# Antibody substitutions at the YiaU interface

The target is the LysR family transcriptional regulator YiaU from Gammaproteobacteria.

Target sequence, possibly one domain of the protein: MTKLQLKYRELKIISVIAASENISHAATVLGIAQANVSKYLADFESKVGLKVFDRTTRQLMLTPFGTALLPYINDMLDRNEQLNNFIADYKHEKRGRVTIYAPTGIITYLSKHVIDKIKRYR

Starting antibody Fv, with heavy (H:) and light (L:) chains each numbered sequentially: VH: QVQLVQSGAEVKKPGASVKVSCKASGYTFNNYLINWVRQAPRQGLEWMGMIYPNVNLARYAQKFKDRVTMTRDTSTSTVYMELSSLRSEDTAVYYCARSLSLPNPPDRSDYWGQGTLVTVSS VL: DIVMTQTPLSLSVTPGQPASISCRSSESLLDSYGNNLLYWYLHKPGQPPQLLIYLASDRASGVPDRFSGSGSGTDFTLKISRVEAEDVGVYYCMQLIKLPITFGGGTKVEIK

Folding the sequences together gives this model.
């Protein structure tokens, strides 16, 4: 089969279900209807061709596939958060940059973060 | 061993803010929901909100929504609860708690911090 | 908000005798999978709260089998088959089906 196109929202939903005791609580945490949580999960499982959760018992459980999958999902979500933090930090440093004109010259302020990034690209 | 260790007791004046920390150890910090619950003197338990550190997702009780912020620092495995515009009725013991999660651990317990007494007095 | 009503407010029990605590919710706690999102906690003096029962009837790890939970929908019961000195404290029911998470008012259990 061709490469899977996995969506952030699907990964987030799987992660929240695993961090929650059940799908109903996960839906509450995510702030969306339980039916939508179930649909996203079913769509993901159909796309990959394997069940992530065993729903045949009273208690929701991870399948062997789900147990092996979850570390990859959580690593991807953590990396996405790191990317968001980088973007936010970069935007803050640009907004905090000022040029101050003084009688003897022009003073330009660069943040440590921007300077560190420039050094890495050399 | 799973542990949640909270910051020490604080005395505040009305109108101030307080920020209580909850440092987690003995488990993968990002993988579990953290709840904040308080108990005022001679009162019951009251839920304030929760945070899922992995995706920095927070949910607050409506009563506190305009005054509470829950954050985390993944590098120190620490969550924070900040409550602003303090009133005397905010005098309470504040607890952080790690929620139950699915379903691979043999351990079906949640874990609670030791509690942080916040006293608000004129 | 879901209102959780516990009865009785307090209970004085002779050691070795049974105790029963009722919790009633203003809305059903039964989810679409057949689970009741109802939890029982014990808050002993000087300690943080301790989970006893999850999903209405399942004992948490390390909880003695003298503790049992039952009920469905809106009516739930915690039973202690033989009360021991270590069971003293305030018992709370809690629901997870809707935000905000809400607790019952508590039931104080003490030994005669």
């Amino acid at each position: 089969m061709t490469k899977l196109q996995l969506k952030y929202r699907e990964l987030k939903i799987i992660s929240v279900i695993a961090a929650s005791e059940n799908i109903s609580h996960a839906a509450t945490v995510l702030g969306i209807a339980q039916a939508n949580v179930s649909k996203y999960l079913a769509d993901f499982e159909s796309k990959v061709g394997l069940k992530v959760f065993d729903r045949t018992t009273r208690q929701l459980m991870l399948t062997p596939f789900g147990t092996a999958l979850l570390p990859y999902i959580n690593d991807m979500l953590d990396r996405n958060e790191q990317l968001n933090n980088f973007i936010a930090d970069y935007k803050h440093e640009k907004r905090g940059r000022v040029t101050i004109y003084a009688p003897t010259g022009i003073i330009t302020y660069l943040s440590k973060h921007v300077i560190d990034k420039i050094k890495r690209y050399r | 061993q799973v542990q949640l260790v909270q910051s020490g007791a604080e005395v505040k004046k009305p109108g101030a803010s307080v920020k209580v920390s909850c440092k987690a150890s003995g488990y993968t910090f990002n993988n579990y929901l953290i709840n904040w619950v308080r108990q005022a003197p001679r009162q019951g338990l009251e839920w304030m909100g929760m945070i899922y550190p992995n995706v920095n997702l927070a949910r607050y009780a409506q009563k506190f929504k305009d005054r509470v912020t829950m954050t985390r620092d993944t590098s120190t495995s620490t969550v924070y609860m900040e409550l602003s515009s303090l009133r005397s009725e905010d005098t309470a013991v504040y607890y952080c708690a790690r929620s139950l999660s699915l379903p691979n651990p043999p351990d079906r317990s949640d874990y609670w911090g030791q509690g942080t007494l916040v006293t608000v007095s004129s | 908000d879901i209102v959780m009503t516990q009865t009785p407010l307090s209970l004085s029990v002779t050691p070795g005798q049974p105790a029963s605590i009722s919790c009633r919710s203003s809305e059903s706690l039964l989810d679409s999978y057949g689970n009741n999102l109802l939890y029982w906690y014990l808050h002993k003096p000087g300690q943080p709260p301790q989970l006893l029962i999850y999903l209405a009837s399942d004992r948490a790890s390390g909880v003695p089998d003298r503790f049992s939970g039952s009920g469905s929908g809106t009516d739930f019961t915690l039973k202690i088959s033989r009360v021991e000195a270590e069971d003293v404290g305030v018992y709370y029911c809690m629901q997870l089906i809707k935000l905000p998470i809400t607790f019952g008012g508590g039931t104080k259990v003490e030994i005669k």

All structures and binding effects here come from computation, not from measurement.

## 1. H:N56K

With the starting design as the template, what happens when lysine replaces H:Asn56 in CDR-H2?

Prediction: Modelled affinity stays about the same, and the template is kept. The asparagine only grazes target Glu81, whereas the longer, positively charged lysine lies against it and forms a salt bridge. Elsewhere, H:Leu102 loses contact with target Glu21, and H:Asn104 loses its hydrogen bond to target Thr67. These losses, or the cost of stripping water from two charges, may cancel the benefit of the new pair.

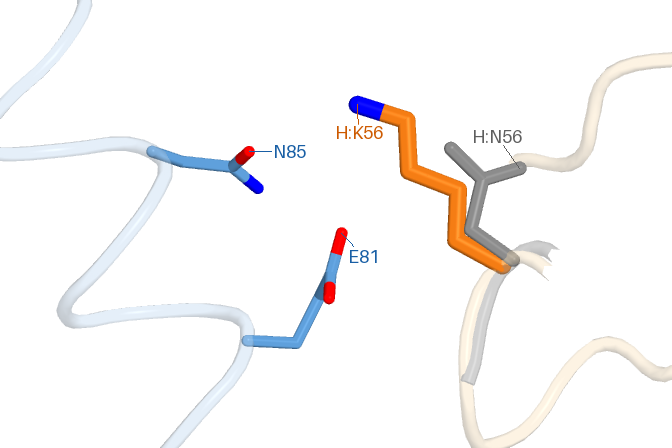
H:N56K beside target Glu81 and Asn85, with the old side chain in gray, the new one in orange and target residues in blue. Only one of the repeated predictions is pictured each time, with dashes for its possible hydrogen bonds; the text follows the consensus of the predictions, so the two can differ.

## 2. H:N54G/H:R108K

How does a mutant fare with glycine for H:Asn54 in CDR-H2 and lysine for H:Arg108 in CDR-H3?

Prediction: It is far less likely to bind, by the model, and neither substitution is kept. In the template, H:Asn54 hydrogen-bonds to target Ser15 and Asn74, while H:Arg108 just brushes target Gln59. The mutant cannot be placed reliably on the target, so its contacts are unknown. Glycine may leave a gap against the target's helices and loosen the loop, but this pair does not separate the two effects.

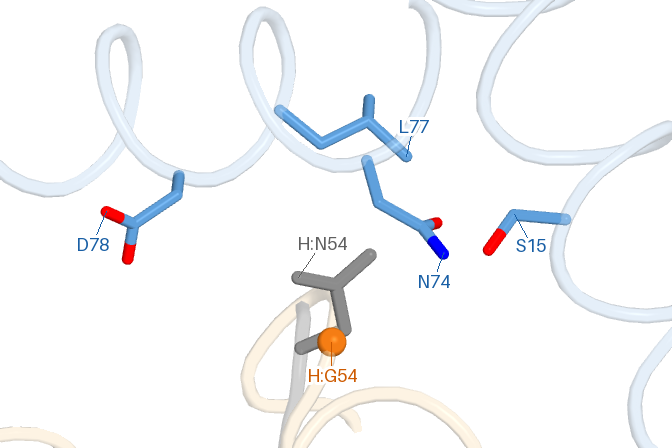
H:N54G with target Ser15, Asn74, Leu77 and Asp78.

## 3. H:L100K/L:L99W

What follows when H:Leu100 in CDR-H3 becomes lysine and L:Leu99 in CDR-L3 becomes tryptophan?

Prediction: Predicted affinity falls sharply, so the template stands. H:Leu100 rests against target Glu21 and L:Leu99 against target Thr28. Lysine might seem a natural partner for the glutamate, yet no dependable bound structure emerges. A poorly placed charge or an oversized ring beside the threonine could be responsible.

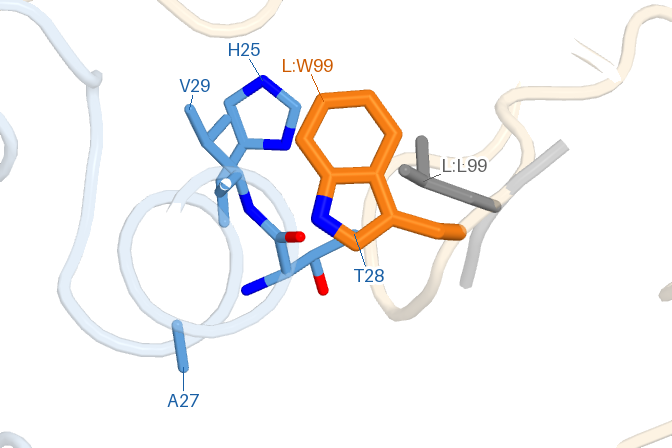
L:L99W, laid onto the template's pose, with target His25, Ala27, Thr28 and Val29.

## 4. H:S101F

What does phenylalanine do in place of H:Ser101 in CDR-H3?

Prediction: The model makes this mutant much less likely to bind, and it is set aside. The small serine sits against target Ala19. With phenylalanine, the position of the antibody is too uncertain to assign contacts. This substitution alone accounts for the drop, perhaps because a large ring cannot fit here without rearranging the loop.

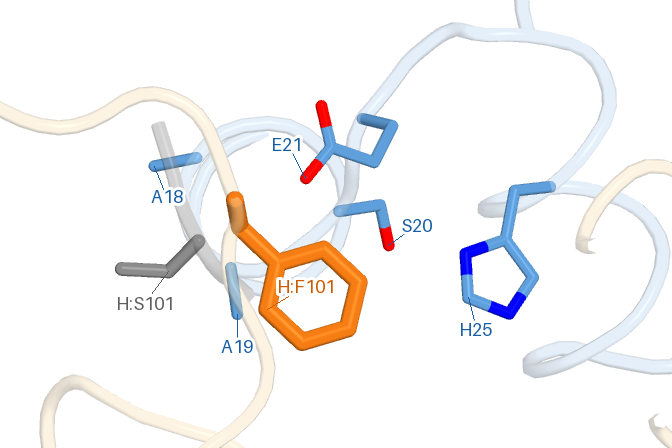
H:S101F with target Ala18, Ala19, Ser20, Glu21 and His25.

## 5. H:L102A/L:N35R

What is the effect of alanine for H:Leu102 in CDR-H3, together with arginine for L:Asn35 in CDR-L1?

Prediction: Computed affinity falls, and the template is unchanged. The leucine nestles among target Ile17, Ala18, Glu21, Phe53 and Leu60, a largely nonpolar patch. Alanine keeps the backbone hydrogen bond to target Ala18 and adds one to Ser20, but packs against only Ala18 and Leu60. The arginine preserves the asparagine's bond to the backbone of target Arg58 and also lies along Arg58, Gln59 and Leu60.

Meanwhile, H:Pro103 shifts from target Met61 to Ala18, and the hydrogen bonds from H:Asn104 to target Thr67 and from L:Asp31 to target Ser24 disappear. Thinner packing may contribute, though neither substitution can be blamed alone.

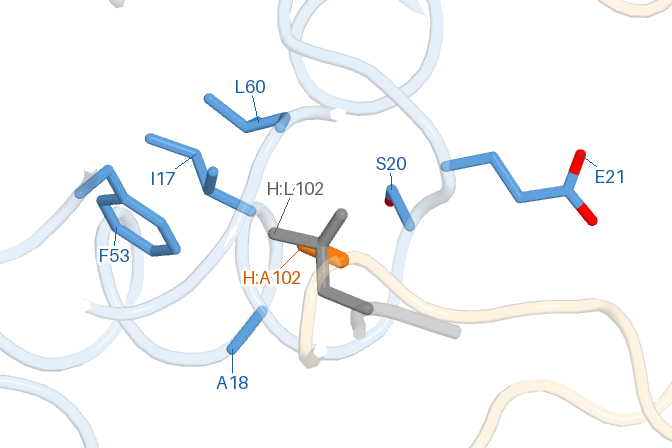
H:L102A with target Ile17, Ala18, Ser20, Glu21, Phe53 and Leu60.

## 6. L:N35T/L:L96I

How does the design respond to threonine for L:Asn35 in CDR-L1 and isoleucine for L:Leu96 in CDR-L3?

Prediction: Predicted affinity rises, and this mutant becomes the template. Threonine, like asparagine, hydrogen-bonds to the backbone of target Arg58. Isoleucine retains the packing against target His25, and its own backbone now hydrogen-bonds to that residue. H:Leu102 gains contact with target Leu62, while H:Pro103 loses target Met61 and H:Asn104 loses target Thr67. Both new side chains branch close to the backbone and may steady their loops, but their separate contributions are unknown.

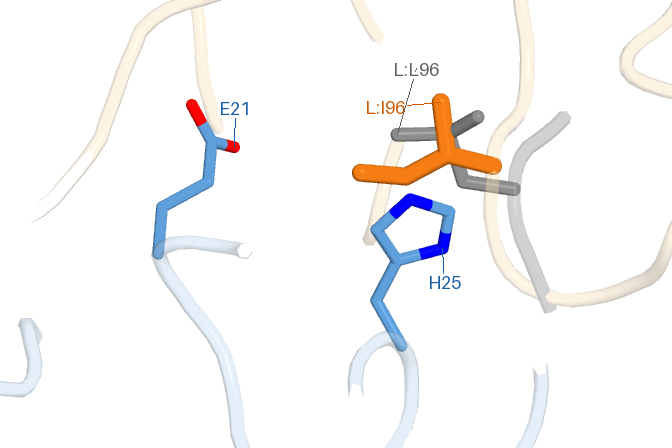
L:L96I with target Glu21 and His25.

## 7. H:N54L

What happens when H:Asn54 in CDR-H2 becomes leucine?

Prediction: By the model, the mutant is more likely to bind, and it takes over as the template. The asparagine's hydrogen bonds to target Ser15 and Asn74 give way to packing against Asn74, Leu77 and Asp78 along a target helix. A polar group must give up bonds to water before it can bond to the target, so a nonpolar side chain of similar size may gain more by covering this surface. The result also suggests that lost hydrogen bonds alone do not explain mutant 2.

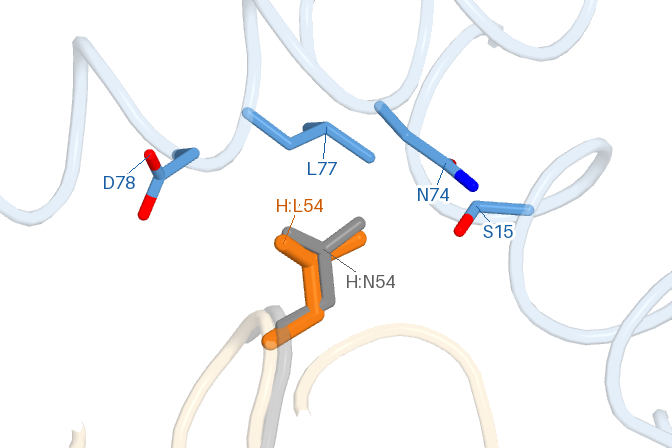
H:N54L with target Ser15, Asn74, Leu77 and Asp78.

## 8. L:Y39K

What comes of exchanging L:Tyr39 in CDR-L1 for lysine?

Prediction: There is little change in predicted affinity, so tyrosine stays. Its packing against target Glu21 is replaced by a salt bridge to the same residue. H:Leu102 gains a backbone hydrogen bond with target Ser20, while L:Thr35 loses its bond to the backbone of target Arg58. These exchanges appear to balance.

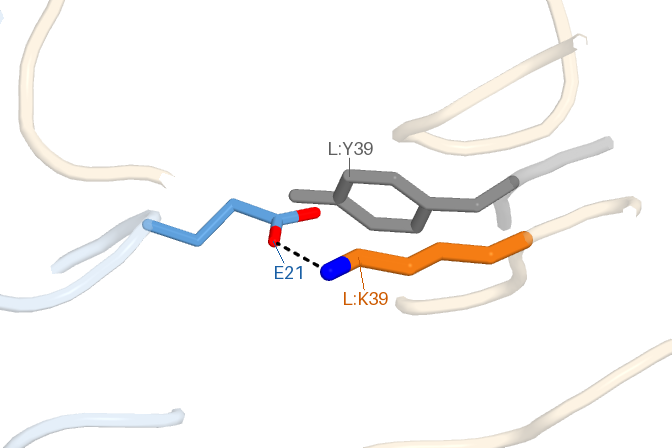
L:Y39K with target Glu21.

## 9. H:L57G

How does glycine compare with H:Leu57 in CDR-H2?

Prediction: Modelled affinity falls, and leucine is retained. It leans on target Val29 in the template, whereas glycine makes no lasting contact. Nearby, H:Arg59 trades a hydrogen bond to the backbone of target Leu30 for one to that of Thr28, and H:Asn30 loses its bond to target Asp78. The leucine may both cover a nonpolar spot and help hold the loop in shape.

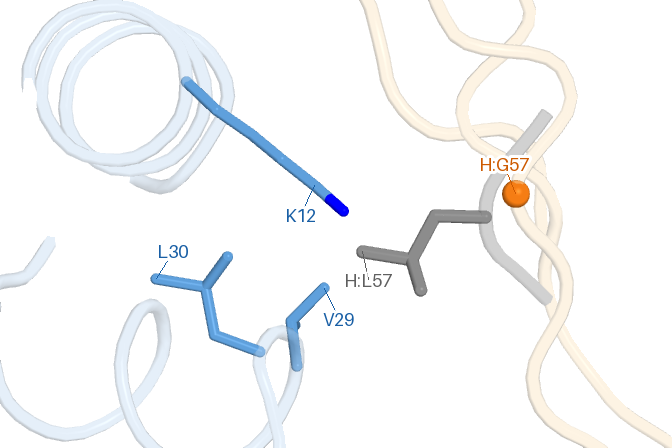
H:L57G with target Lys12, Val29 and Leu30.

## 10. H:L33V/L:S32E

What results from valine for H:Leu33 in CDR-H1 and glutamate for L:Ser32 in CDR-L1?

Prediction: This mutant is less likely to bind, by the model, and is not carried forward. Leucine spans target Ala19 and Val29, but the shorter valine scarcely reaches Ala19, and H:Ser101 loses its contact with that alanine. Serine and glutamate both merely skim target Ser24 and Gln34. The contacts point toward looser packing around target Ala19, although a cost from the added charge cannot be excluded.

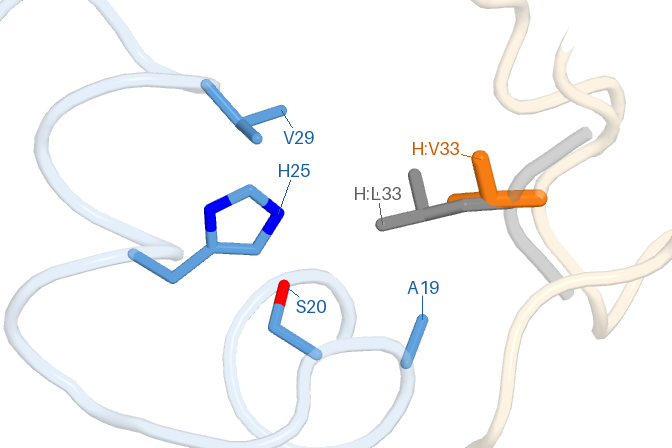
H:L33V with target Ala19, Ser20, His25 and Val29.

## 11. H:S101W/H:L102F

What if the CDR-H3 neighbors H:Ser101 and H:Leu102 become tryptophan and phenylalanine?

Prediction: Predicted affinity falls, leaving the template in place. Where serine met target Ala19, tryptophan lies against Ser20 and Glu21 and hydrogen-bonds to the Ser20 backbone. Phenylalanine finds no stable contact, giving up the leucine's backbone bond to target Ala18 and its packing with Ala18, Glu21, Phe53 and Leu60. H:Arg108 gains a hydrogen bond to target Gln59, and H:Asn30 loses one to target Asp78. Two adjacent rings probably change how the loop sits, with the share of each unresolved.

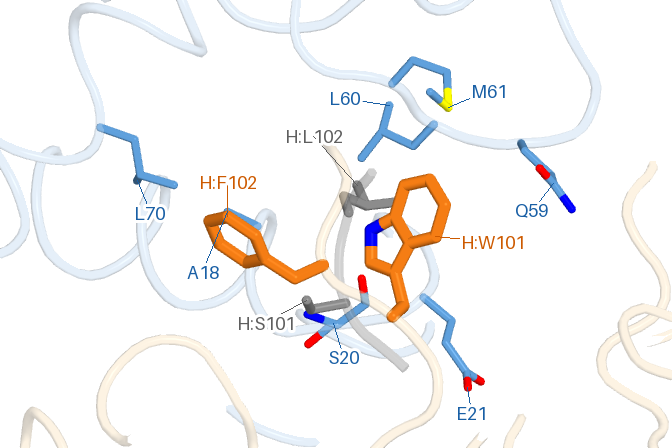
H:S101W/H:L102F with target Ala18, Ser20, Glu21, Gln59, Leu60, Met61 and Leu70.

## 12. H:Y52L/H:L102M

How do leucine for H:Tyr52 in CDR-H2 and methionine for H:Leu102 in CDR-H3 fare together?

Prediction: Binding becomes less likely in the model, and both substitutions are dropped. Tyrosine covers target Ser15, Val16 and Ala19 and hydrogen-bonds to Ser15, while its replacement reaches only Val16 and Ala19. Methionine preserves most of the contacts of H:Leu102, including the backbone bond, exchanging target Glu21 for Ile17. Loss of the tyrosine's ring and hydroxyl looks the likelier cause, but it is not tested alone.

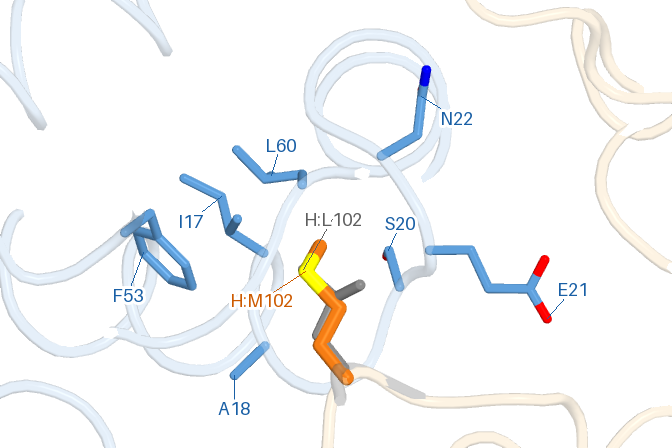
H:L102M with target Ile17, Ala18, Glu21, Phe53 and Leu60 among the surrounding residues.

## 13. H:V55I/H:L102N

What happens with isoleucine for H:Val55 in CDR-H2 and asparagine for H:Leu102 in CDR-H3?

Prediction: Computed affinity holds roughly level, and the template remains. Isoleucine keeps the valine's contact with target Leu77 and extends to Lys12. Asparagine holds none of the leucine's contacts around target Ala18, Phe53 and Leu60. In addition, H:Leu33 and H:Leu57 part from target Val29, and H:Ser101 from target Ala19. The isoleucine may compensate, but the contacts do not explain why so many losses cost so little.

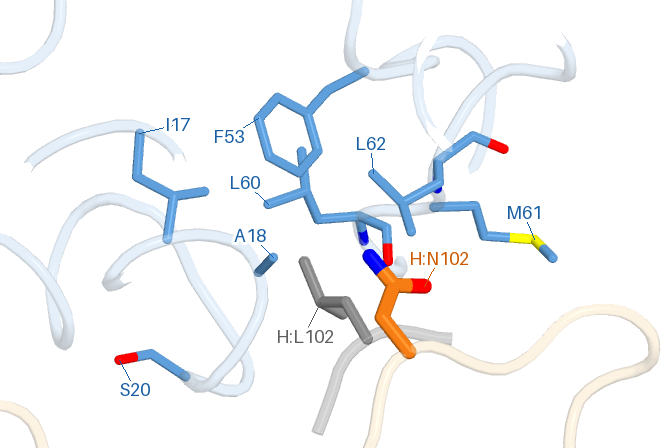
H:L102N with target Ile17, Ala18, Ser20, Phe53, Leu60, Met61 and Leu62.

## 14. H:V55I/H:P103L

What if the same isoleucine is paired with leucine for H:Pro103 in CDR-H3?

Prediction: Predicted affinity rises, making this mutant the template. H:Ile55 again touches target Lys12 as well as Leu77. Proline makes only glancing contact with target Leu62, whereas leucine settles against Leu70 on a target helix. H:Asn30 loses its bond to target Asp78, and H:Leu33 its contact with target Val29. Added nonpolar packing at the two sites plausibly outweighs these losses, though the gain belongs to the pair.

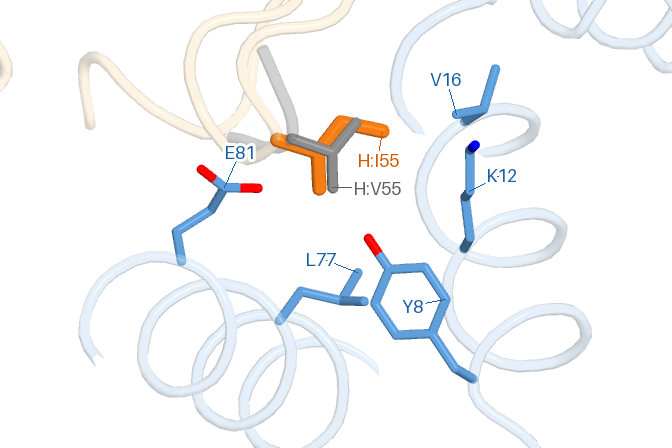
H:V55I with target Tyr8, Lys12, Val16, Leu77 and Glu81.

## 15. H:R108K/L:D58E

What is the effect of lysine for H:Arg108 in CDR-H3 and glutamate for L:Asp58 in CDR-L2?

Prediction: The mutant is about as likely to bind as the template, by the model, and is not adopted. In this template H:Arg108 forms a salt bridge with target Glu21, and lysine does likewise. Glutamate keeps the aspartate's salt bridge to target Arg58 and hydrogen bond to Gln59, adding some packing against Gln59. With both charges preserved, the exact side-chain shapes seem to matter little.

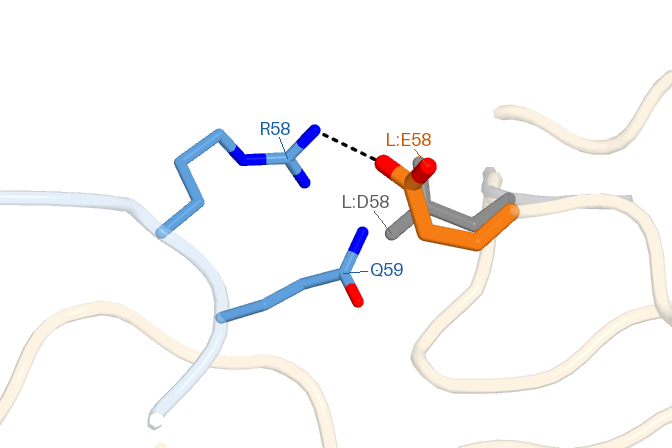
L:D58E with target Arg58 and Gln59.

## What YiaU wants from a binder

Mutant 14 is the best design overall: VH: QVQLVQSGAEVKKPGASVKVSCKASGYTFNNYLINWVRQAPRQGLEWMGMIYPLINLARYAQKFKDRVTMTRDTSTSTVYMELSSLRSEDTAVYYCARSLSLLNPPDRSDYWGQGTLVTVSS VL: DIVMTQTPLSLSVTPGQPASISCRSSESLLDSYGTNLLYWYLHKPGQPPQLLIYLASDRASGVPDRFSGSGSGTDFTLKISRVEAEDVGVYYCMQIIKLPITFGGGTKVEIK

It carries H:N54L/H:V55I/H:P103L/L:N35T/L:L96I. Its interface is modelled with confidence, and its predicted affinity is far above that of the starting design.

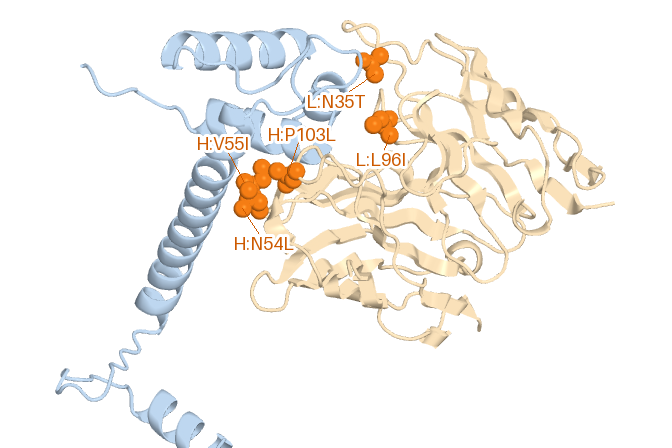
The whole final complex, with the target in pale blue, the binder in pale orange and side chains that differ from the start as orange spheres.

The predictions favor medium-sized aliphatic side chains against the target surface formed by Leu70, Asn74, Leu77 and Asp78. H:Leu54 has the clearest support, with H:Ile55 and H:Leu103 favored as a pair. Around target Ser15 and Ala19, they favor aromatic H:Tyr52, the reach of H:Leu33 and a small residue at H:101. H:Leu102 covers the patch at target Ala18, Phe53 and Leu60, although mutant 13 suggests it is not indispensable.

Polar partners complete the modelled interface. Target Glu21 pairs with a positive side chain at H:108 and accepts tyrosine or lysine at L:39, while target Arg58 pairs with either acidic residue at L:58. L:Ile96, against target His25, is favored together with L:Thr35.

The predictions argue against glycine at H:57 and large rings at H:101. Paired substitutions also cast doubt on glycine at H:54, smaller residues at H:33 and H:52, and H:L100K/L:L99W. Extra salt bridges bring no clear predicted gain, so the model favors extending close nonpolar packing while keeping the existing charge pairs.